# A nanobody interface on a bacterial DUF3764 domain-containing protein

The nanobody covered a largely helical surface of its target, a bacterial DUF3764 domain-containing protein. Methionines and valines gave this surface a hydrophobic middle, bordered by amide and acidic side chains. All structures and binding changes described here were computational predictions, not experimental observations.

Target sequence: MTETTVLDFRLSNSFEEYRDHMNAPEQQAMFAQMGVSTFYIGVCKDDPTRATVMFQGPENVLHDVFINPETKPVVEASGHVYDGTVITRWLA

Starting nanobody sequence: QVQLQESGGGLVQAGGSLRLSCAASGTLSSYNIMGWYRQAPGKEREFVATIFSSGYAKYADSVKGRFTISRDNAKNTVYLQMNSLKPEDTAVYYCAVLDFNGFKPKYWGQGTQVTVSS

Backbone model:
Amino acid sequence: MTETTVLDFRLSNSFEEYRDHMNAPEQQAMFAQMGVSTFYIGVCKDDPTRATVMFQGPENVLHDVFINPETKPVVEASGHVYDGTVITRWLA
Amino acid sequence: QVQLQESGGGLVQAGGSLRLSCAASGTLSSYNIMGWYRQAPGKEREFVATIFSSGYAKYADSVKGRFTISRDNAKNTVYLQMNSLKPEDTAVYYCAVLDFNGFKPKYWGQGTQVTVSS
């Protein structure tokens, strides 16, 4: 089964900076190594410090990578504030 | 600090099979990525296979369908089942734990020799 992982989080930079980081070829290559792809990247209309990203991929991979504490500095390099991230996981 | 110990290498006839094992010890997160690389004489070390803690696995094209990577998370041990071996599979096989920044090898084992005779 495939899994959709939705992350809702705070930004420490601008949404444009975050989006550019996420769309960079090197970042997309890292997602490909996990077998995941992004299909939504958005910023909250009413609060530009909040963003949501939706990933599609194999079960458990994105989630298990994200919750490993060693991932925090890698995640935060994008402007994604790691602490307080809300994770929801969906099957199709 | 992580230490990796490979075992299971040896000499085998072409068409034969071997199973490599690699046990990890030390401070290793339960959500780790392990893999196998190999180095033939006079060549650069090359990717063979990786496996995520979830069981999601990736393979080099040259070994797909012949090699299977697996893991026992309780033992922090990764395995490489190598079937239909060819002389060109002859190499030192290295176990690795990957860094989450770029998914590059961070820790290496000492290596185990695999020799496939024709």

Residues were numbered sequentially along each chain, without an antibody numbering scheme. Initially, the binder's CDR1 lay against target D64, I67 and N68. CDR2 covered the target around M34 and V61, and CDR3 reached from target M30 to V74. Each round mutated the parent sequence, meaning the best design up to that point, and was compared with it.

## The CDR2 tip and the neighbouring loops

In round 1, S54G in CDR2 was expected to reduce affinity sharply. The serine had rested against target N60, whereas glycine made no lasting contact, and the hydrogen bond from binder S29 to target N68 also disappeared. Removing the side chain may have loosened a close local fit. The parent sequence was kept.

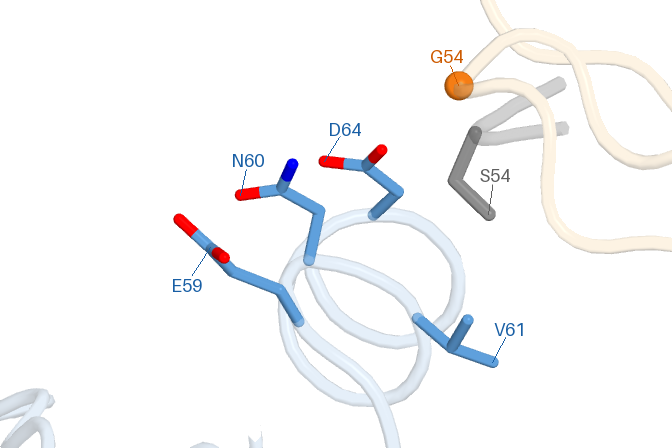
S54G beside target E59, N60, V61 and D64, with the old side chain in gray, the new one in orange and target residues in blue. Throughout, dashed lines are the polar contacts of just the one model drawn; the description keeps to bonds found in a majority of the models.

Round 2 combined S54T with G102A in CDR3, and a large loss of affinity was expected. In the parent sequence, S54 met target N60 and G102 only grazed target M30 and Q33. Each mutation added a methyl group, but the variant could not be placed reliably on the target, and their effects could not be separated.

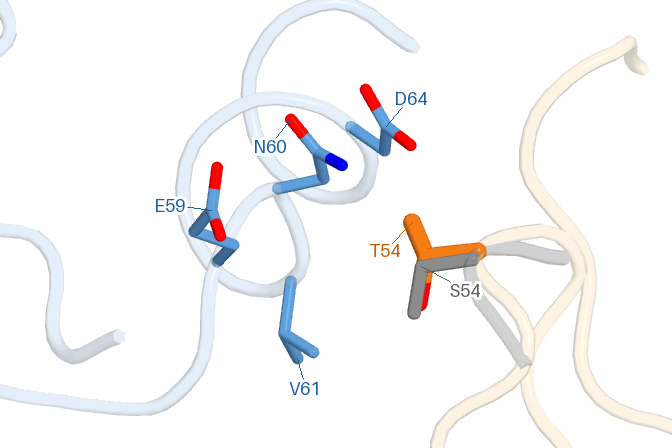
S54T, overlaid on the parent's pose, near target E59, N60, V61 and D64.

Y31F, in round 3, was expected to reduce affinity and was discarded. Like tyrosine, phenylalanine at this CDR1 position lay against target D64 and I67 and hydrogen-bonded to N68 through its backbone. The contacts did not explain the cost of removing the hydroxyl.

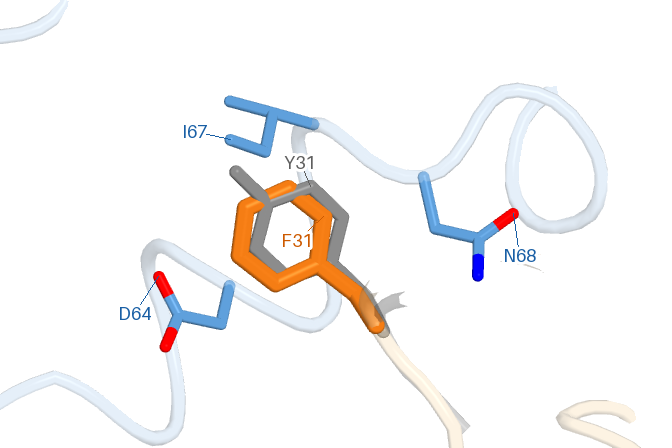
Y31F with target D64, I67 and N68.

Round 4 introduced F103E into CDR3, which was also expected to lower affinity. The ring had covered target M30, Q33 and M34, but glutamate retained only M30, probably because a carboxylate suited this methionine-rich patch poorly. Binder F100 shifted from target N68 to V74, binder N101 lost V74, and binder K58 gained a hydrogen bond to the target Q33 backbone. The mutation was dropped.

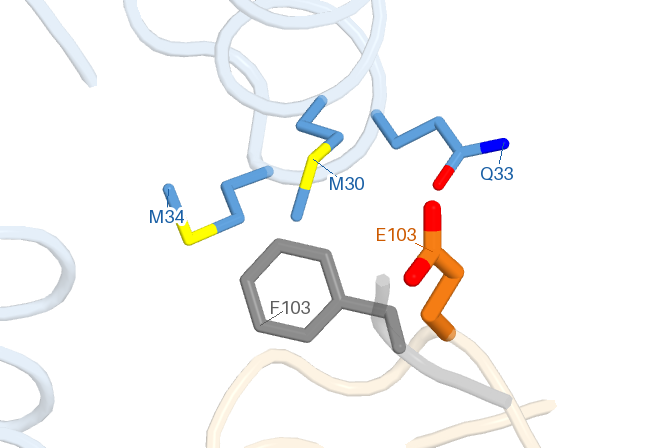
F103E with target M30, Q33 and M34.

In round 5, F52G and G102P together were expected to weaken binding greatly. No dependable binding arrangement emerged. Binder F52 had covered target M34, V61 and V65, so glycine removed a central hydrophobic surface, while proline restricted the CDR3 backbone near target M30. Either could have contributed, and the starting design remained the parent sequence.

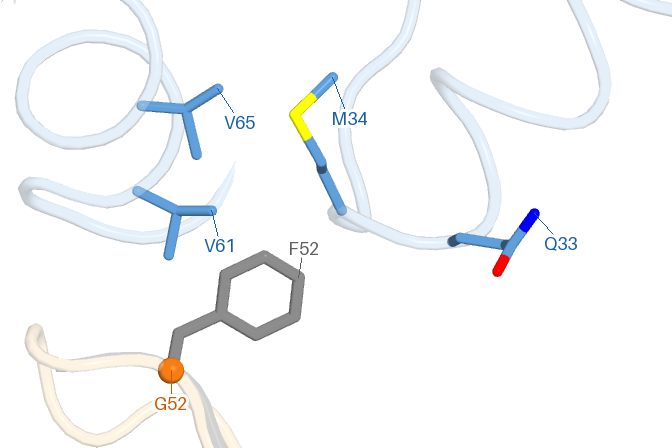
F52G, overlaid on the parent's pose, near target Q33, M34, V61 and V65.

## CDR3 and the CDR2 side chains

Round 6 paired S53Y in CDR2 with G102D, and the pair was expected to enhance affinity. Before and after, binder position 53 only brushed target D64, and position 102 only brushed M30 and Q33. The changes lay elsewhere: binder S29 switched its hydrogen bond from target N68 to E70, the binder S30 backbone bonded to N68, and binder K58 bonded to the target Q33 backbone. This suggested a subtle reseating of the nanobody, which this round could not assign to either mutation. Both entered the parent sequence.

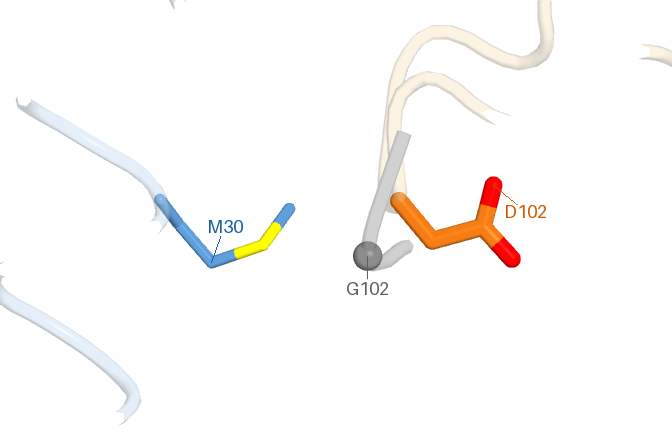
G102D beside target M30.

F100M in CDR3, tested in round 7, was expected to enhance affinity further and was carried forward. Methionine lay against target V65, N68 and E70, just as phenylalanine had. Its flexible, nonpolar chain may have fitted this partly polar site better than a rigid ring, although the contacts did not show why.

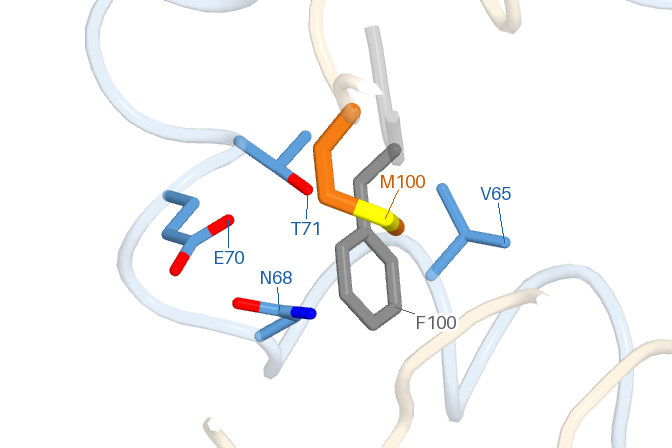
F100M with target V65, N68, E70 and T71.

A steep drop in affinity was expected in round 8, from Y56V with D102I. In CDR2, Y56 had spanned target M34, G35, P58 and V61, whereas the shorter valine reached only V61. Position 102 exchanged a marginal contact with target M30 for one with Q33. Binder S29 gained contact with target E70, and binder S54 with N60 and, by a backbone hydrogen bond, D64. Losing the ring was a plausible cause, but isoleucine could have contributed too. Neither was kept.

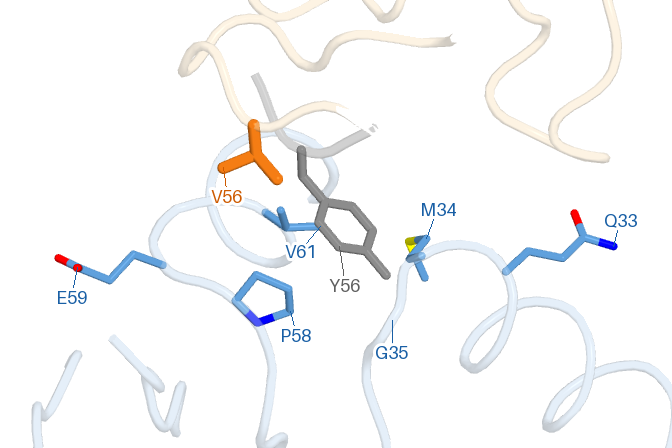
Y56V with target Q33, M34, G35, P58, E59 and V61.

Round 9 restored glycine with D102G, which was expected to enhance affinity and gave a new parent sequence. Aspartate had skimmed target M30, and glycine skimmed M30 and Q33. Binder F52 now reached target Q33, and binder S29 settled against E70. Glycine's small size or backbone freedom may have let the loops sit closer. The result also pointed to S53Y as the likelier source of the gain in round 6.

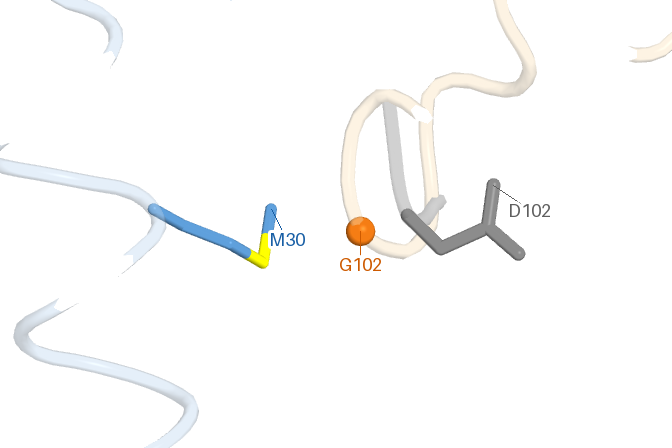
D102G beside target M30.

## CDR1 and the methionine patch

Round 10 revisited Y31F, and affinity was expected to stay about the same. Both rings touched target D64, I67 and N68 and kept the backbone hydrogen bond to N68. The hydroxyl seemed dispensable in this background, unlike in round 3, but removing it offered no advantage, so tyrosine stayed.

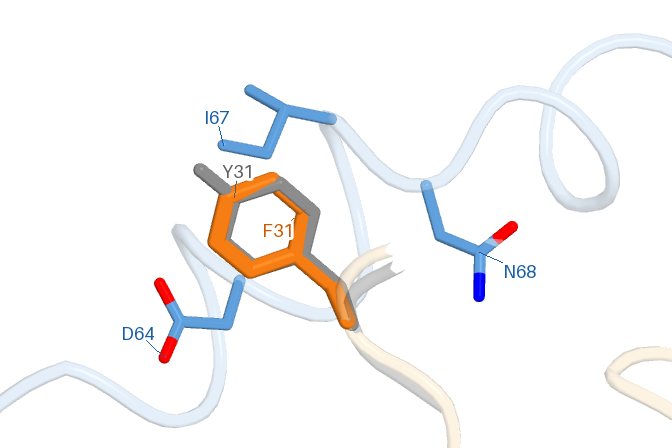
Y31F with target D64, I67 and N68.

G102F, in round 11, was expected to reduce affinity severely and was rejected. Where glycine had been barely in reach of target M30 and Q33, the ring pressed on M30, and binder N101 gained a hydrogen bond to the target E70 backbone. However, binder Y31 lost its packing and hydrogen bond with target N68, and binder S29 lost its packing on E70. Bulk in CDR3 appeared to have displaced CDR1.

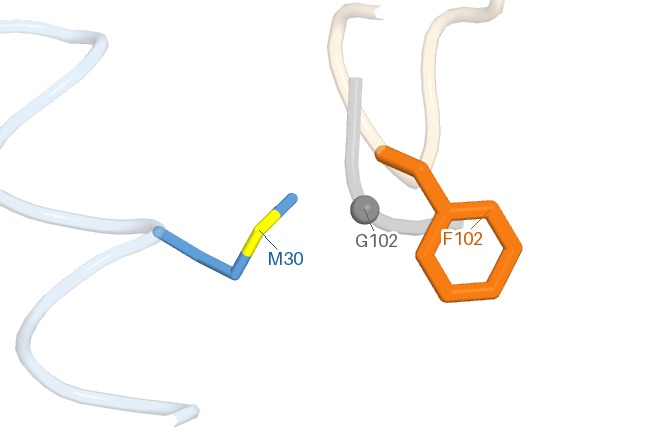
G102F beside target M30.

For F52K in round 12, the expected loss of affinity was again large. Phenylalanine had covered target Q33, M34, V61 and V65, and with lysine the complex had no reliable predicted arrangement. Replacing a broad ring with a narrow, charged chain was probably costly on such a nonpolar surface. F52 was retained.

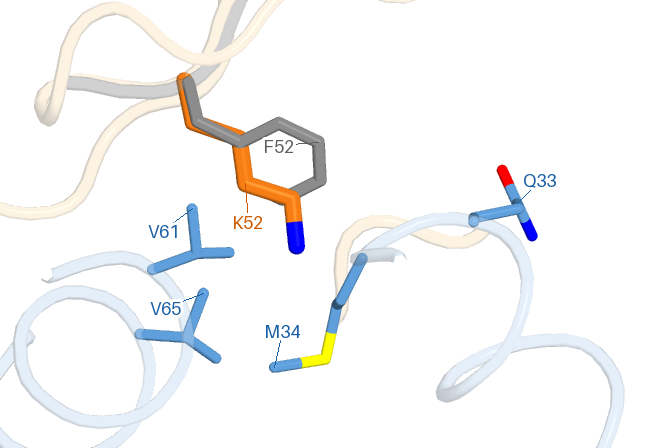
F52K, overlaid on the parent's pose, near target Q33, M34, V61 and V65.

Round 13 tested F103L, which was expected to leave affinity essentially unchanged. Leucine kept target M30, Q33 and M34, lost V65 and added a backbone hydrogen bond to Q33. Binder F52 lost target Q33, and binder Y56 lost M34. Taken with F103E, this suggested that hydrophobicity mattered more than aromaticity here. The parent sequence kept phenylalanine.

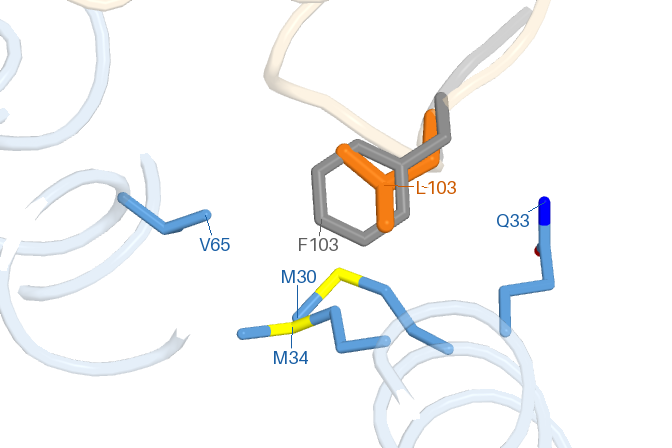
F103L with target M30, Q33, M34 and V65.

## CDR2 against the target's N60 loop

In round 14, S54F was expected to cut affinity substantially. Serine had fitted against target N60, but the phenylalanine variant could not be positioned with confidence and was set aside. Since glycine had also fared poorly, the site seemed to need a side chain while leaving little room for one.

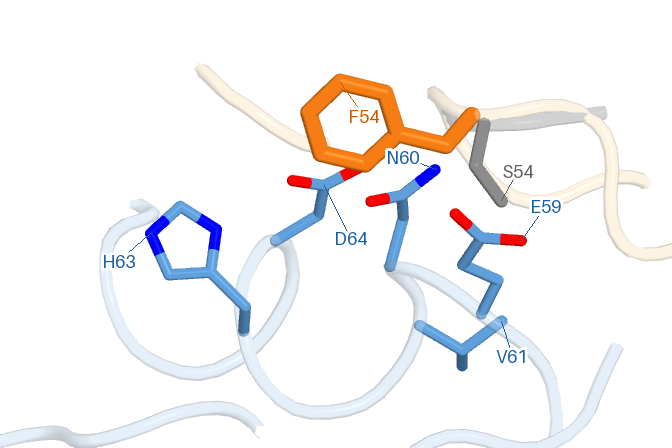
S54F, overlaid on the parent's pose, near target E59, N60, V61, H63 and D64.

Y56F with G102T, in round 15, was expected to reduce affinity. Phenylalanine preserved the tyrosine's contacts with target M34, G35, P58 and V61, while threonine grazed M30 but no longer Q33. Binder F52 lost target Q33, and binder F103 lost V65. Crowding at position 102 would have matched the other results there, but a role for the tyrosine hydroxyl could not be excluded. Both mutations were dropped.

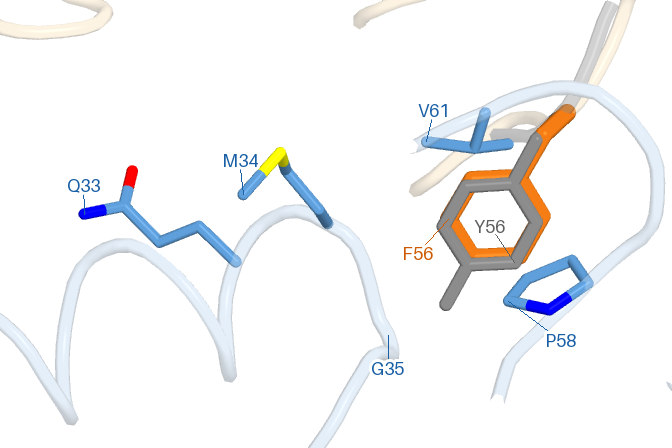
Y56F with target Q33, M34, G35, P58 and V61.

Round 16 examined S54T alone, and a pronounced reduction in affinity was expected. Threonine kept the serine's contact with target N60 and added D64, but binder S29 lost its hydrogen bond to target N68 and its packing on E70. Even one extra methyl group seemed enough to shift the nanobody, so serine stayed.

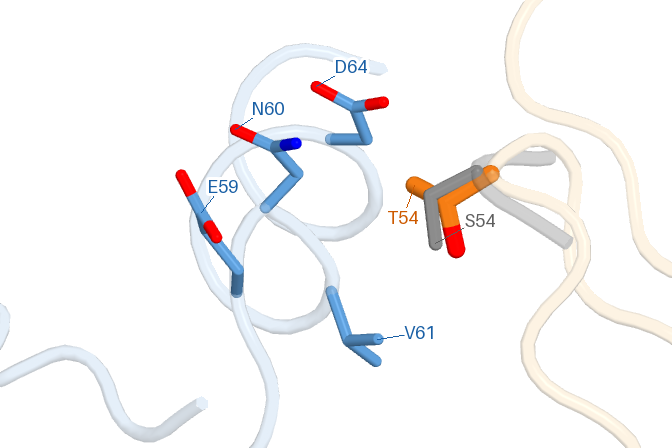
S54T with target E59, N60, V61 and D64.

In round 17, S54N with Y56F was expected to bind far more weakly than the parent sequence, which was kept. No trustworthy arrangement was found to replace the fit of S54 on target N60 and of Y56 on target M34, G35, P58 and V61. The larger asparagine was the likelier cause, because Y56F had kept its contacts in round 15, but neither mutation was isolated.

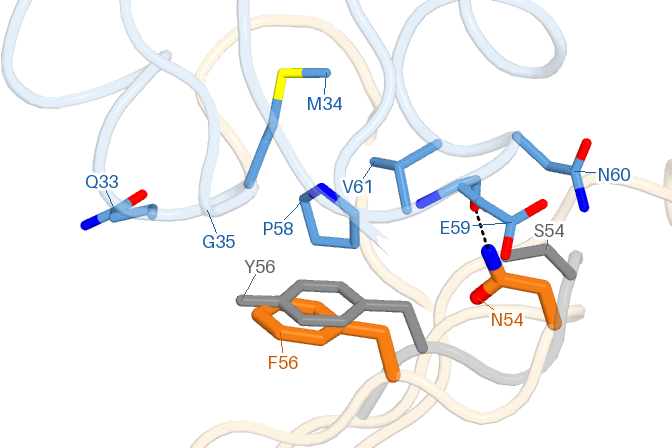
Y56F and S54N with target Q33, M34, G35, P58, E59, N60 and V61.

## The D64 edge and the hydrophobic centre

Y31R, in round 18, was expected to have little effect on affinity and was not adopted. Arginine kept the packing on target D64 and I67 and the backbone hydrogen bond to N68. It formed a salt bridge with D64 but gave up the tyrosine's packing on N68, and these changes may have roughly cancelled.

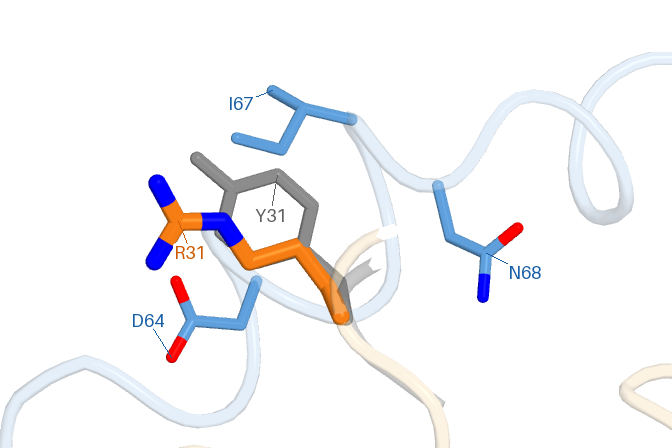
Y31R with target D64, I67 and N68.

Round 19 introduced F52T, which was expected to reduce affinity markedly. The ring had covered target Q33, M34, V61 and V65, whereas threonine scarcely reached M34 and V61. Binder I33 gained contact with target M34, and binder K58 lost its packing on target Q33. Like glycine and lysine, threonine apparently could not replace the broad nonpolar face, and the parent sequence was unchanged.

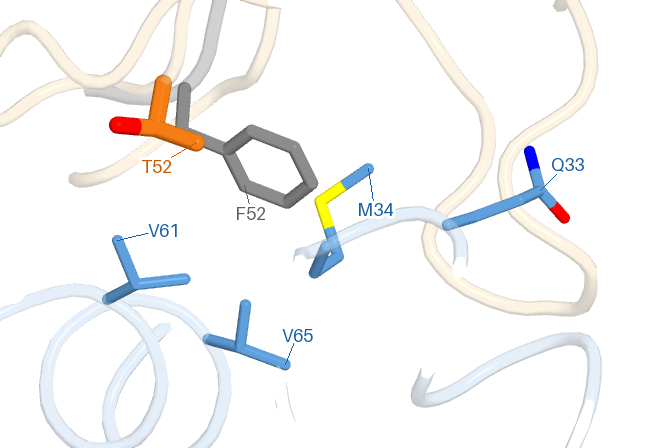
F52T with target Q33, M34, V61 and V65.

## The interface as a whole

The best design came from round 9 and differed from the start by S53Y and F100M. Its interface was predicted with confidence, and its affinity was expected to be much higher than the starting nanobody's.

Final nanobody sequence: QVQLQESGGGLVQAGGSLRLSCAASGTLSSYNIMGWYRQAPGKEREFVATIFYSGYAKYADSVKGRFTISRDNAKNTVYLQMNSLKPEDTAVYYCAVLDMNGFKPKYWGQGTQVTVSS

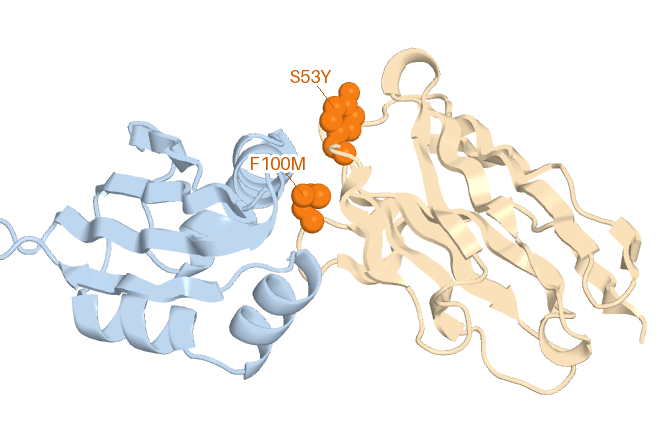
The final complex, with the target in pale blue, the binder in pale orange and side chains that differ from the start as orange spheres.

The predictions favored broad hydrophobic coverage of the target's methionines and valines. In the binder, this meant phenylalanine at 52 over target M34, V61 and V65, and phenylalanine or leucine at 103 against M30, Q33 and M34. Methionine was preferred to phenylalanine at 100, beside target V65, N68 and E70. Tyrosine at 56 spanned target M34, G35, P58 and V61, although it was never mutated alone, and tyrosine at 53 appeared helpful despite little direct contact.

At the polar edge, the favored design had hydrogen bonds from CDR1 to target N68 and E70, and from binder K58 to the target A32 backbone. Binder position 31 bonded through its backbone and accepted tyrosine, phenylalanine or arginine in the improved background.

The predictions also favored two small binder residues: serine at 54 against target N60, and glycine at 102 beside target M30. They argued against enlarging either one, removing the side chain at 54, shrinking position 52, or placing charge at 52 or 103.